# Mutations at the interface between a nanobody and a TusA family protein

The target, a sulfurtransferase of the TusA family from the FCB group: MEIKMTLDCKGLSCPMPMMKVAKAMKELNVGEVLEMFGTDPGTKTDLPNWCEKTGNQLIECTDLEGGITKMLIQKA

The starting binder, a nanobody (VHH) of 120 residues: QVQLQESGGGLVQAGGSLRLSCAASGSTSSIGYMGWYRQAPGKEREQVAGIFEGDFTIYADSVKGRFTISRDNDTVYLQMNSLKPEDTAVYYCAADDLDSPPYYDEIGYWGQGTQVTVSS

Predicted structure:
């Protein structure tokens, strides 16, 4: 699976990670994948919920070192 | 350009309720996010609640179950129930069109704020 865009949301607090994801998804075509790195715990709840509401697919949510979470979202 | 006008602030006793309104005017057709922030003296501004296009809502943990955000066209509301003295702050309306590049870390538009004071 090829990543089309990577967002750096480390250090950003709610709602900025979700706003940046929403903006990025408008630039992606169906099937393309967004990679996002963040440190906001709220985003781990918000992003799956946003995907459910919008029909986009959360493919991966992986906790990395240093409180960083990697998320992969596929444009529907 | 978008202009935001808040209303509904005031003084209320703990346990009481207030409803804030924010009307957007100008080039509003592309607004994809509206939200409420607050700032208490000596503290940084924090998001209280937000609503994205498609009725996706988010809340700060400190207000979940007590506050409800809703949007009707270009007006966003914040219903604040079970108010506590800790909720005392200036409340700001915010909006963003979500059409700018994803690299931007700033909210596009802000209101002037409305004071909410909760007495014990």
């Amino acid at each position: 699976m090829e990543i089309k865009m990577t967002l750096d949301c480390k250090g950003l607090s709610c709602p900025m990670p979700m706003m940046k994801v929403a903006k990025a998804m408008k630039e992606l075509n169906v099937g393309e994948v967004l990679e996002m790195f963040g440190t906001d715990p709220g985003t781990k709840t918000d992003l799956p919920n946003w995907c459910e509401k919008t029909g986009n697919q959360l493919i991966e949510c992986t906790d990395l070192e240093g409180g960083i979470t990697k998320m992969l979202i596929q444009k529907a | 350009q978008v202009q935001l006008q808040e209303s509904g602030g005031g003084l209320v006793q703990a346990g009481g309720s207030l409803r804030l309104s924010c009307a957007a005017s100008g080039s509003t057709s592309s607004i994809g996010y509206m939200g409420w922030y607050r700032q208490a003296p000596g503290k940084e501004r924090e998001q209280v609640a937000g609503i994205f296009e498609g009725d996706f809502t988010i809340y700060a943990d400190s207000v979940k179950g007590r506050f409800t955000i809703s949007r009707d066209n270009d007006t966003v509301y914040l219903q604040m129930n079970s108010l506590k003295p800790e909720d005392t702050a200036v409340y700001y309306c915010a909006a963003d069109d979500l059409d700018s590049p994803p690299y931007y870390d700033e909210i596009g538009y802000w209101g002037q704020g409305t004071q909410v004071t909760v007495s014990s």

The site on the target includes a helical face running from Met16 to Glu27, the neighboring loop residues Leu12, Cys14 and Pro15, and a second helical patch around Trp50. The binder meets it through its CDR loops and part of its framework. Numbering is sequential along each chain and follows no antibody scheme.

All structures and effects described here come from a prediction model, not from measurement, and real binding may differ. Each candidate is made from, and compared with, the best design so far, called the reference.

## The aromatic residues of CDR2

The first candidate changes binder Phe56, which rests against target Asp46, Asn49 and Trp50, to Met. Once this mutation is introduced, the binder is predicted to bind more weakly. Met reaches the same residues, so the loss may lie in the fit: a flexible chain lacks the broad, rigid face of a ring.

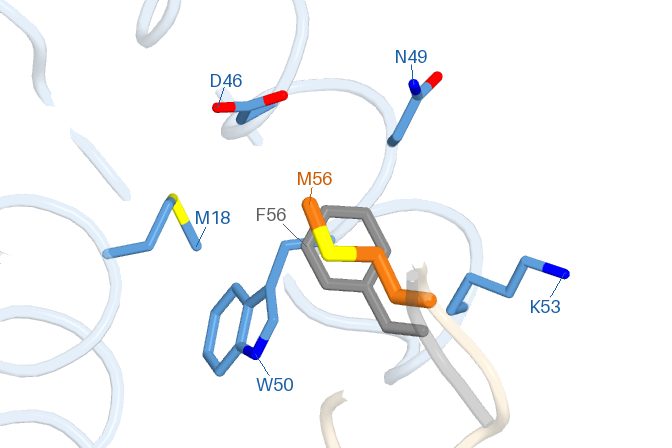
Phe56 to Met near target Asp46, Asn49 and Trp50, with the old side chain gray, the new one orange and target residues blue. Each close-up shows one of several predicted models, with close polar atoms joined by dashes; some don't hold up in repeat predictions, and the text doesn't count them.

Binder Phe52, which lies against target Met18 and Met19, is mutated to Thr. The computed effect on binding is negative. Thr only grazes target Trp50, and although CDR2 gains contacts with target Lys53, the binder loses some of its hold on Pro15 and a salt bridge to Lys26. The small side chain probably cannot cover the methionines.

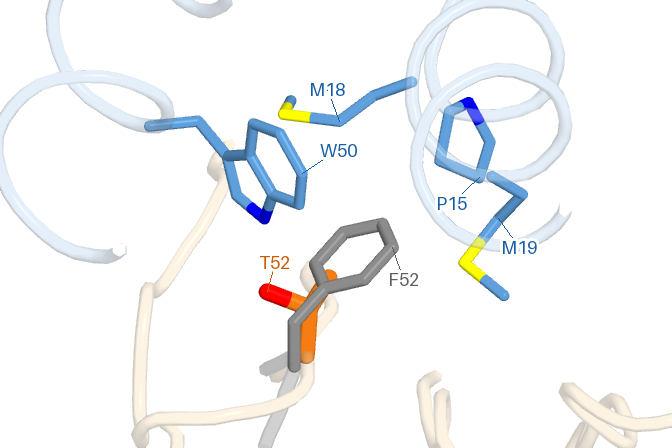
Phe52 to Thr, with target Pro15, Met18, Met19 and Trp50.

Another candidate replaces the same methionine-facing ring, Phe52, with Lys. Versus the reference, it is predicted to be a much weaker binder. The model finds no reliable placement for it, so its contacts are unknown. A positive charge is plausibly a poor match for this nonpolar patch.

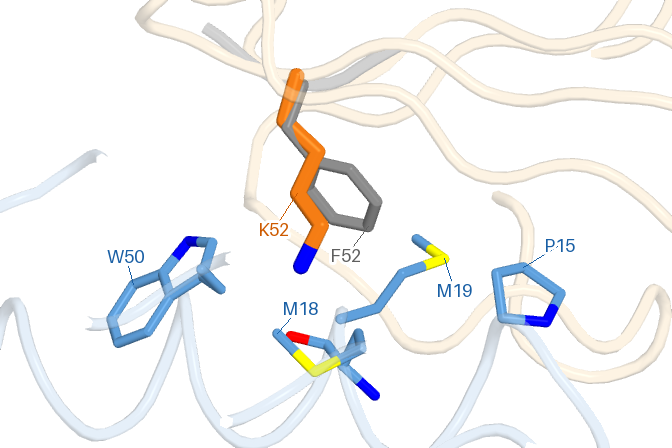
Phe52 to Lys, laid onto the earlier design's pose, with target Pro15, Met18, Met19 and Trp50.

Phe52 to Tyr adds a hydroxyl to that ring. Swapped into the reference, it impairs modelled binding. Tyr still meets both methionines, but binder Ile58 leaves target Pro15, and binder Leu98 shifts from target Met19 toward Lys26. The hydroxyl may disturb the surrounding nonpolar packing.

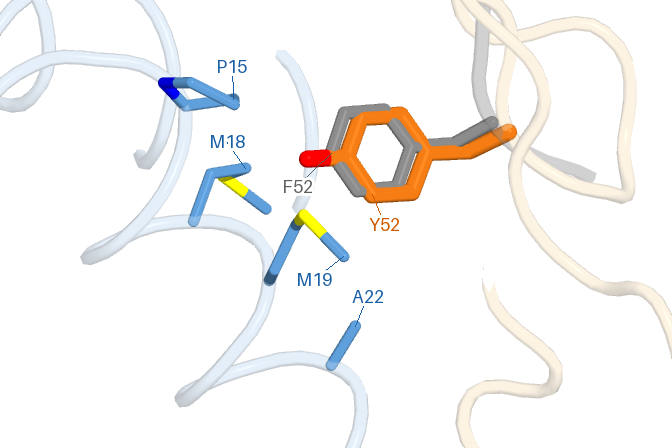
Phe52 to Tyr, with target Pro15, Met18, Met19 and Ala22.

## Contacts with the target's lysines

In CDR3, binder Asp99 forms a salt bridge with target Lys26. The Asp99 to Ser candidate is predicted to preserve affinity, and the reference is unchanged. Ser makes no lasting contact, and the salt bridges from binder Glu53 and Asp96 also disappear. New backbone hydrogen bonds from binder Asp97 to target Lys26 and binder Tyr104 to target Lys23 may compensate.

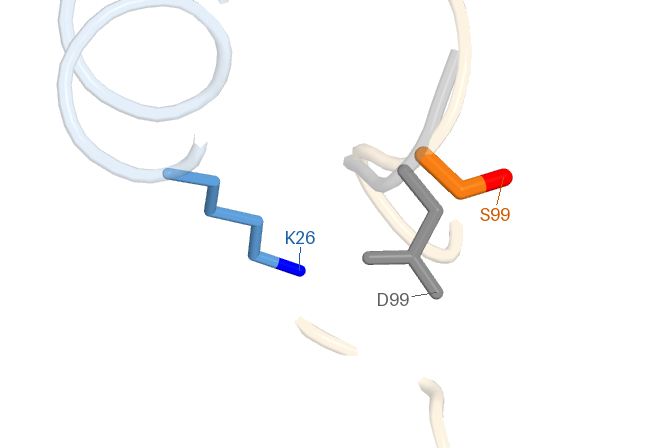
Asp99 to Ser, with target Lys26.

Binder Asp96, which touches target Met19 and pairs with Lys23, is mutated to Glu. In the model this seems to help binding, and the candidate becomes the reference. Glu keeps both interactions and also packs against Lys23, while binder Pro102 adds packing on target Lys20. The extra methylene probably lets the side chain lie along the lysine while still meeting its charge.

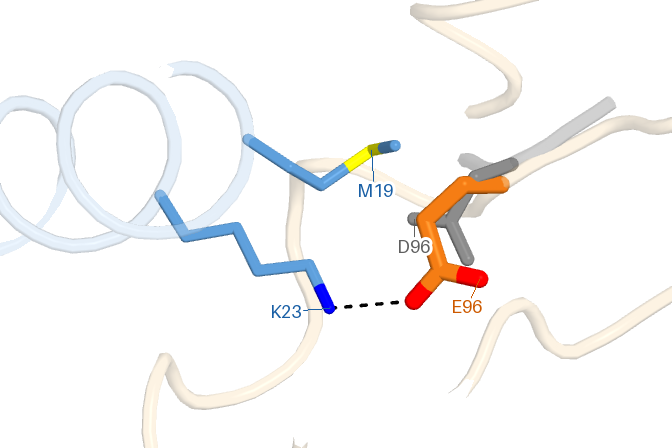
Asp96 to Glu, with target Met19 and Lys23.

Binder Gly54 in CDR2 only brushes target Lys53. Once Gly54 to Leu is introduced, the binder is expected to bind more tightly, and this mutation is also carried forward. Leu packs against target Lys53 and Thr54, and binder Phe56 now reaches Lys53 too, though binder Leu98 leaves target Met19. Leu likely covers nonpolar surface that glycine, with no side chain, leaves open.

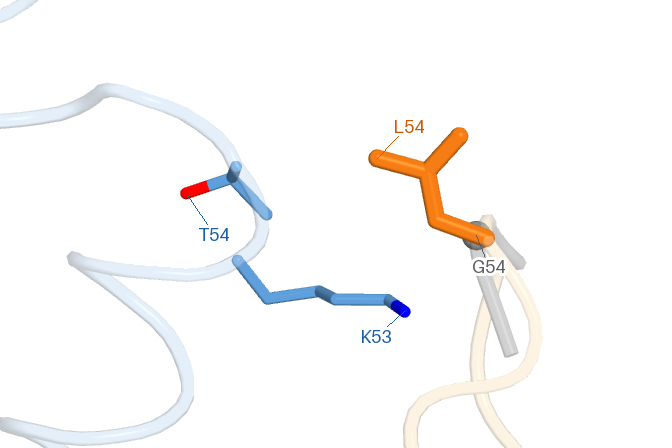
Gly54 to Leu, with target Lys53 and Thr54.

Binder Ser100, hydrogen-bonded to target Lys23, is mutated to Thr. The predicted effect on binding is neutral, so Ser stays. Thr makes the same bond, and its added methyl group appears to contribute little.

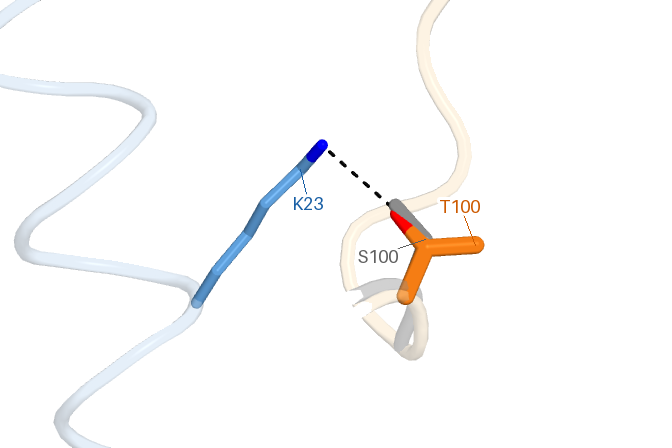
Ser100 to Thr, with target Lys23.

Binder Pro102 nestles among target Leu7, Lys20, Lys23 and Ala24, with a backbone hydrogen bond to Lys20. Versus the reference, the Pro102 to Arg candidate is probably the weaker binder, according to the model. Arg gains a salt bridge to target Glu27 and reaches Met5, but binder Asp99 loses target Lys26 and binder Ile107 loses Met19. Proline's compact ring may hold the loop in a shape worth more than the new charge pair.

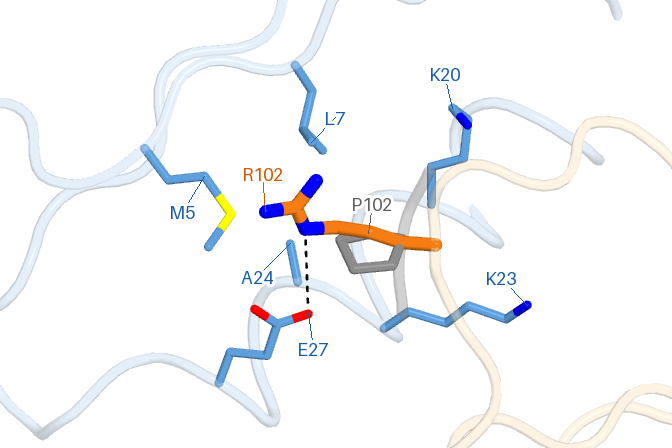
Pro102 to Arg, with target Met5, Leu7, Lys20, Lys23, Ala24 and Glu27.

## Packing across CDR2 and CDR3

One candidate combines Phe56 to Val, Glu96 to Val and Asp97 to Glu. In the reference, Phe56 spans target Asp46, Asn49, Trp50 and Lys53, Glu96 engages Met19 and Lys23, and Asp97 skims Lys23. Swapped in together, the mutations severely impair predicted binding. Val56 retains only Trp50 and Lys53, Val96 meets Met16 and Met19 without a salt bridge, and Glu97 grazes Met19. The binder's framework also loses target Pro15. Losing the ring and losing the charge pair are both plausible causes, and they cannot be separated here.

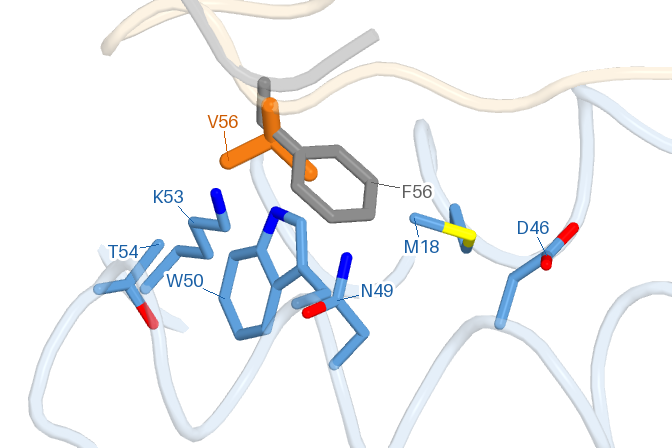
Phe56 to Val, with target Met18, Asp46, Asn49, Trp50, Lys53 and Thr54.

The next candidate combines Phe56 to Trp, Leu98 to Phe and Ser100 to Thr. Phe56 covers the target's Trp50 patch, Leu98 lies on target Lys23 and Lys26, and Ser100 bonds to Lys23. The combination is computed to preserve affinity and is not adopted. Trp56 trades target Asn49 for Met18, Phe98 adds Met19 and Ala22, and Thr100 adds a backbone bond to Lys23. Losses elsewhere, including the salt bridge from binder Asp99, may offset these gains, but the individual effects of the two rings are unknown.

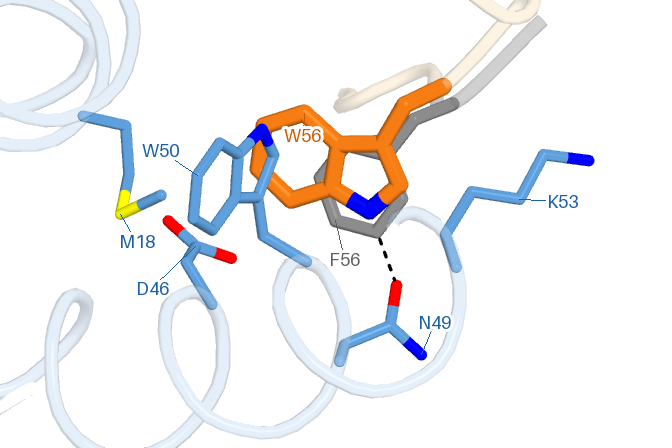
Phe56 to Trp, with target Met18, Asp46, Asn49, Trp50 and Lys53.

Binder Leu98, resting on target Lys23 and Lys26, is next mutated to Val alone. This seems to hurt binding in the model. Val reaches only Lys26, and binder Ile107 loses target Met19. The position probably needs a side chain long enough to reach Lys23.

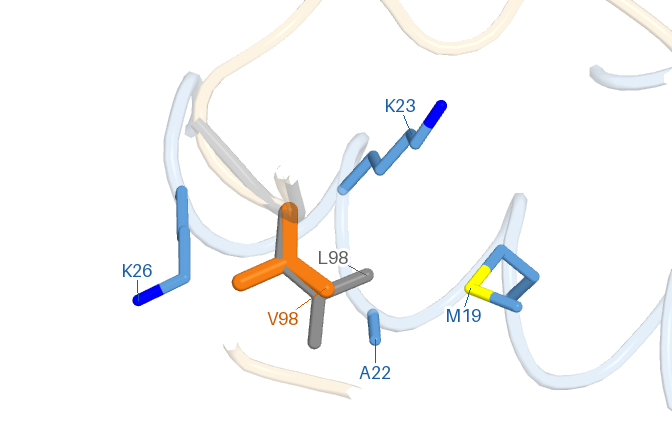
Leu98 to Val, with target Met19, Ala22, Lys23 and Lys26.

## The edges of the interface

Thr57 to Ile, Tyr103 to Ile and Tyr104 to Arg are made together. Thr57 has no stable target contact, Tyr103 grazes target Met5, Lys20 and Glu27, and Tyr104 grazes Met16 and Lys20. Once these mutations are introduced, the binder is predicted to bind more tightly, and all three enter the reference. None of the new residues makes more than a glancing contact. Elsewhere, binder Leu98 regains target Met19, binder Ile58 moves from target Pro15 to Cys14, and binder Leu54 loses target Lys53. The contacts do not explain the gain, and no single mutation can be credited.

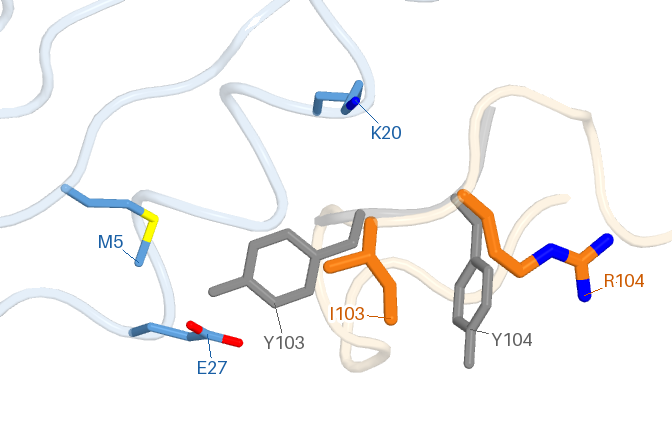
Tyr104 to Arg and Tyr103 to Ile, with target Met5, Lys20 and Glu27.

Binder Ile107, now in only light contact with target Met16 and Met19, is mutated to Tyr. The modelled effect on binding is strongly negative. Tyr packs on both methionines, but binder Pro102 loses target Leu7 and Lys20, and binder Asp105 loses Leu12. The bulky ring may push the rest of CDR3 out of place.

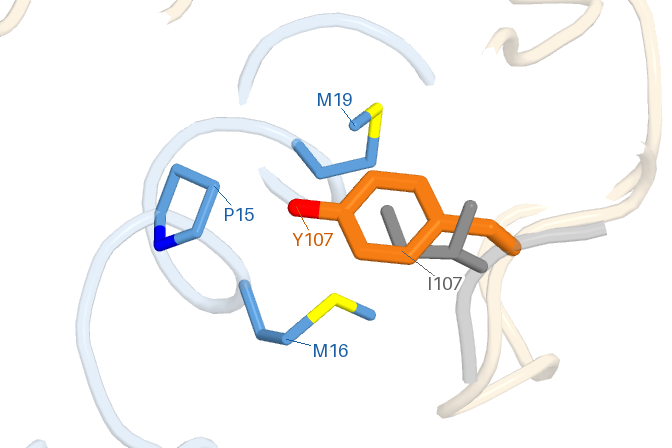
Ile107 to Tyr, with target Pro15, Met16 and Met19.

## Side chains along CDR2

Binder Phe56 now touches target Met18, Asp46, Asn49, Trp50 and Lys53. Versus the reference, the Phe56 to Leu candidate is predicted to be a far weaker binder. Leu keeps all of these but Asp46. Together with the Met result, this suggests that a nonpolar side chain is not enough and that the ring's size and flatness matter.

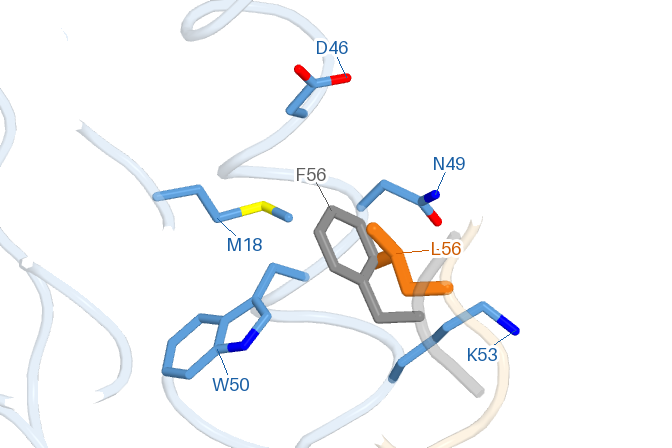
Phe56 to Leu, with target Met18, Asp46, Asn49, Trp50 and Lys53.

Phe56 to Tyr keeps a ring on the same patch. Swapped into the reference, it impairs computed binding. Tyr retains every neighbor and adds hydrogen bonds to the side chain and backbone of target Asp46, so the contacts do not account for the loss. Possibly these bonds fail to repay the cost of stripping water from the polar groups.

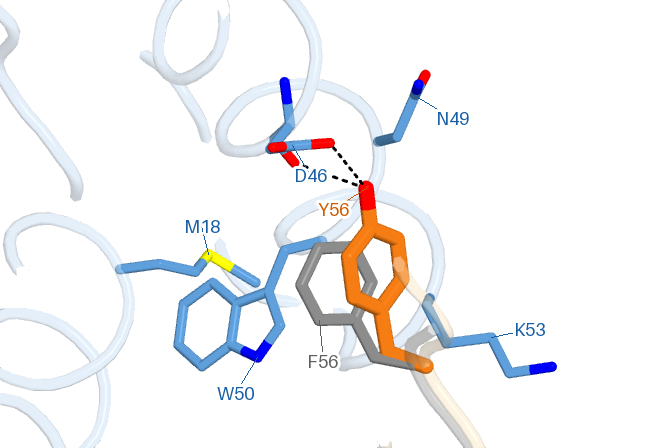
Phe56 to Tyr, with target Met18, Asp46, Asn49, Trp50 and Lys53.

Binder Glu53 forms a salt bridge with target Lys26. The Glu53 to Asp mutation is predicted to lower affinity. Asp carries the same charge but scarcely reaches the lysine, probably because it is a methylene shorter.

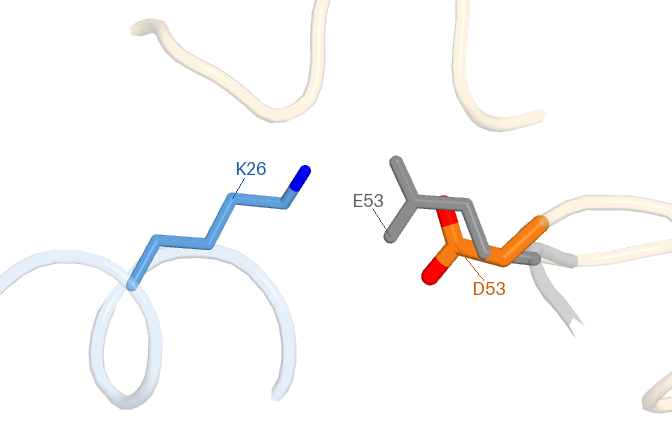
Glu53 to Asp, with target Lys26.

Another candidate joins Phe52 to Tyr, Asp55 to Thr and Ser100 to Ala. Phe52 covers target Met18 and Met19, Asp55 skims Lys53, and Ser100 bonds to Lys23. In the model, the set seems to hurt binding greatly. Tyr52 and Thr55 keep their predecessors' contacts, Ala100 cannot make the hydrogen bond, and binder Leu54 and Ile58 lose target Thr54 and Cys14, respectively. Tyr52 is unfavorable alone in an earlier reference and likely contributes, but the shares are unresolved.

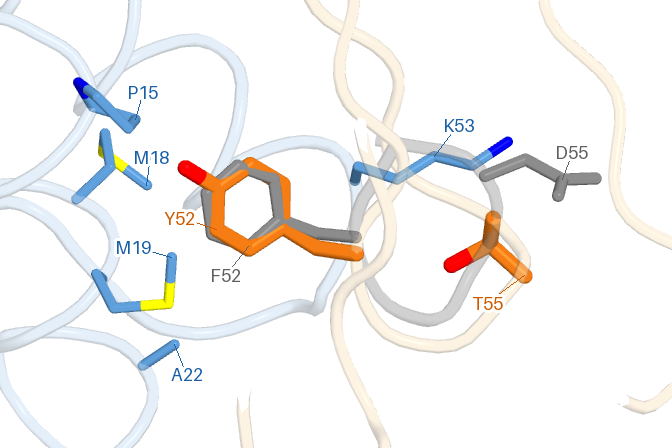
Phe52 to Tyr and Asp55 to Thr, with target Pro15, Met18, Met19, Ala22 and Lys53.

Binder Leu54 rests on target Thr54. Once Leu54 to Asp is introduced, the binder is expected to bind much more weakly. Asp still touches Thr54 but forms no salt bridge with nearby target Lys53. An unpaired charge replacing nonpolar packing is a likely cause, consistent with the advantage of Leu over Gly.

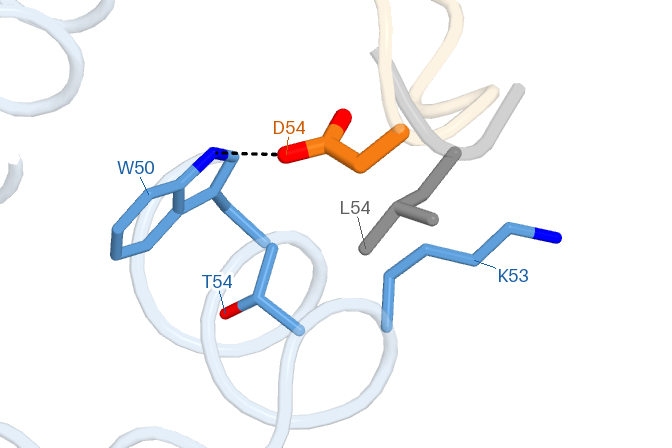
Leu54 to Asp, with target Trp50, Lys53 and Thr54.

## The resulting design and what the target favors

The best design carries Gly54 to Leu, Thr57 to Ile, Asp96 to Glu, Tyr103 to Ile and Tyr104 to Arg. It is predicted to bind far better than the starting nanobody, and its interface is modelled with confidence.

Its sequence: QVQLQESGGGLVQAGGSLRLSCAASGSTSSIGYMGWYRQAPGKEREQVAGIFELDFIIYADSVKGRFTISRDNDTVYLQMNSLKPEDTAVYYCAAEDLDSPPIRDEIGYWGQGTQVTVSS

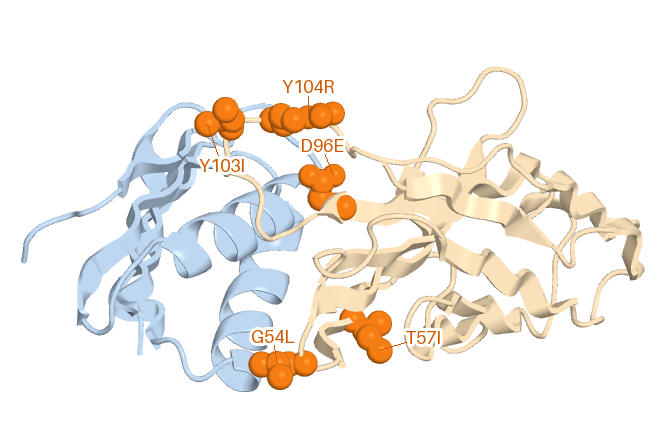
The final complex, with the target pale blue, the binder pale orange and side chains that differ from the start as orange spheres.

The predictions favor a nonpolar center, with binder Phe52 over target Met18 and Met19 and binder Phe56 on the Trp50 patch. No tested replacement improves on either ring, although Trp56 is tolerated in one combination. Beside them, position 54 favors Leu against target Thr54, position 98 needs at least the reach of Leu, and Pro is preferred to Arg at 102. Binder Tyr33, Tyr37, Gln47 and Ile58 cover the region around target Pro15 but are untested.

For the target's lysines, the predictions favor acids with enough reach: binder Glu53 for Lys26 and Glu96 for Lys23. Binder Asp105, also untested, pairs with target Lys20. Position 100 accepts Ser or Thr, and Asp99 appears replaceable by Ser.

The predictions disfavor Thr or Lys at binder position 52, aliphatic side chains at 56, an added hydroxyl on either ring, Asp at 53 or 54, and a bulky Tyr at 107. Extra contacts alone are a poor guide, since Arg102, Tyr107 and Tyr56 each add some and still weaken modelled binding.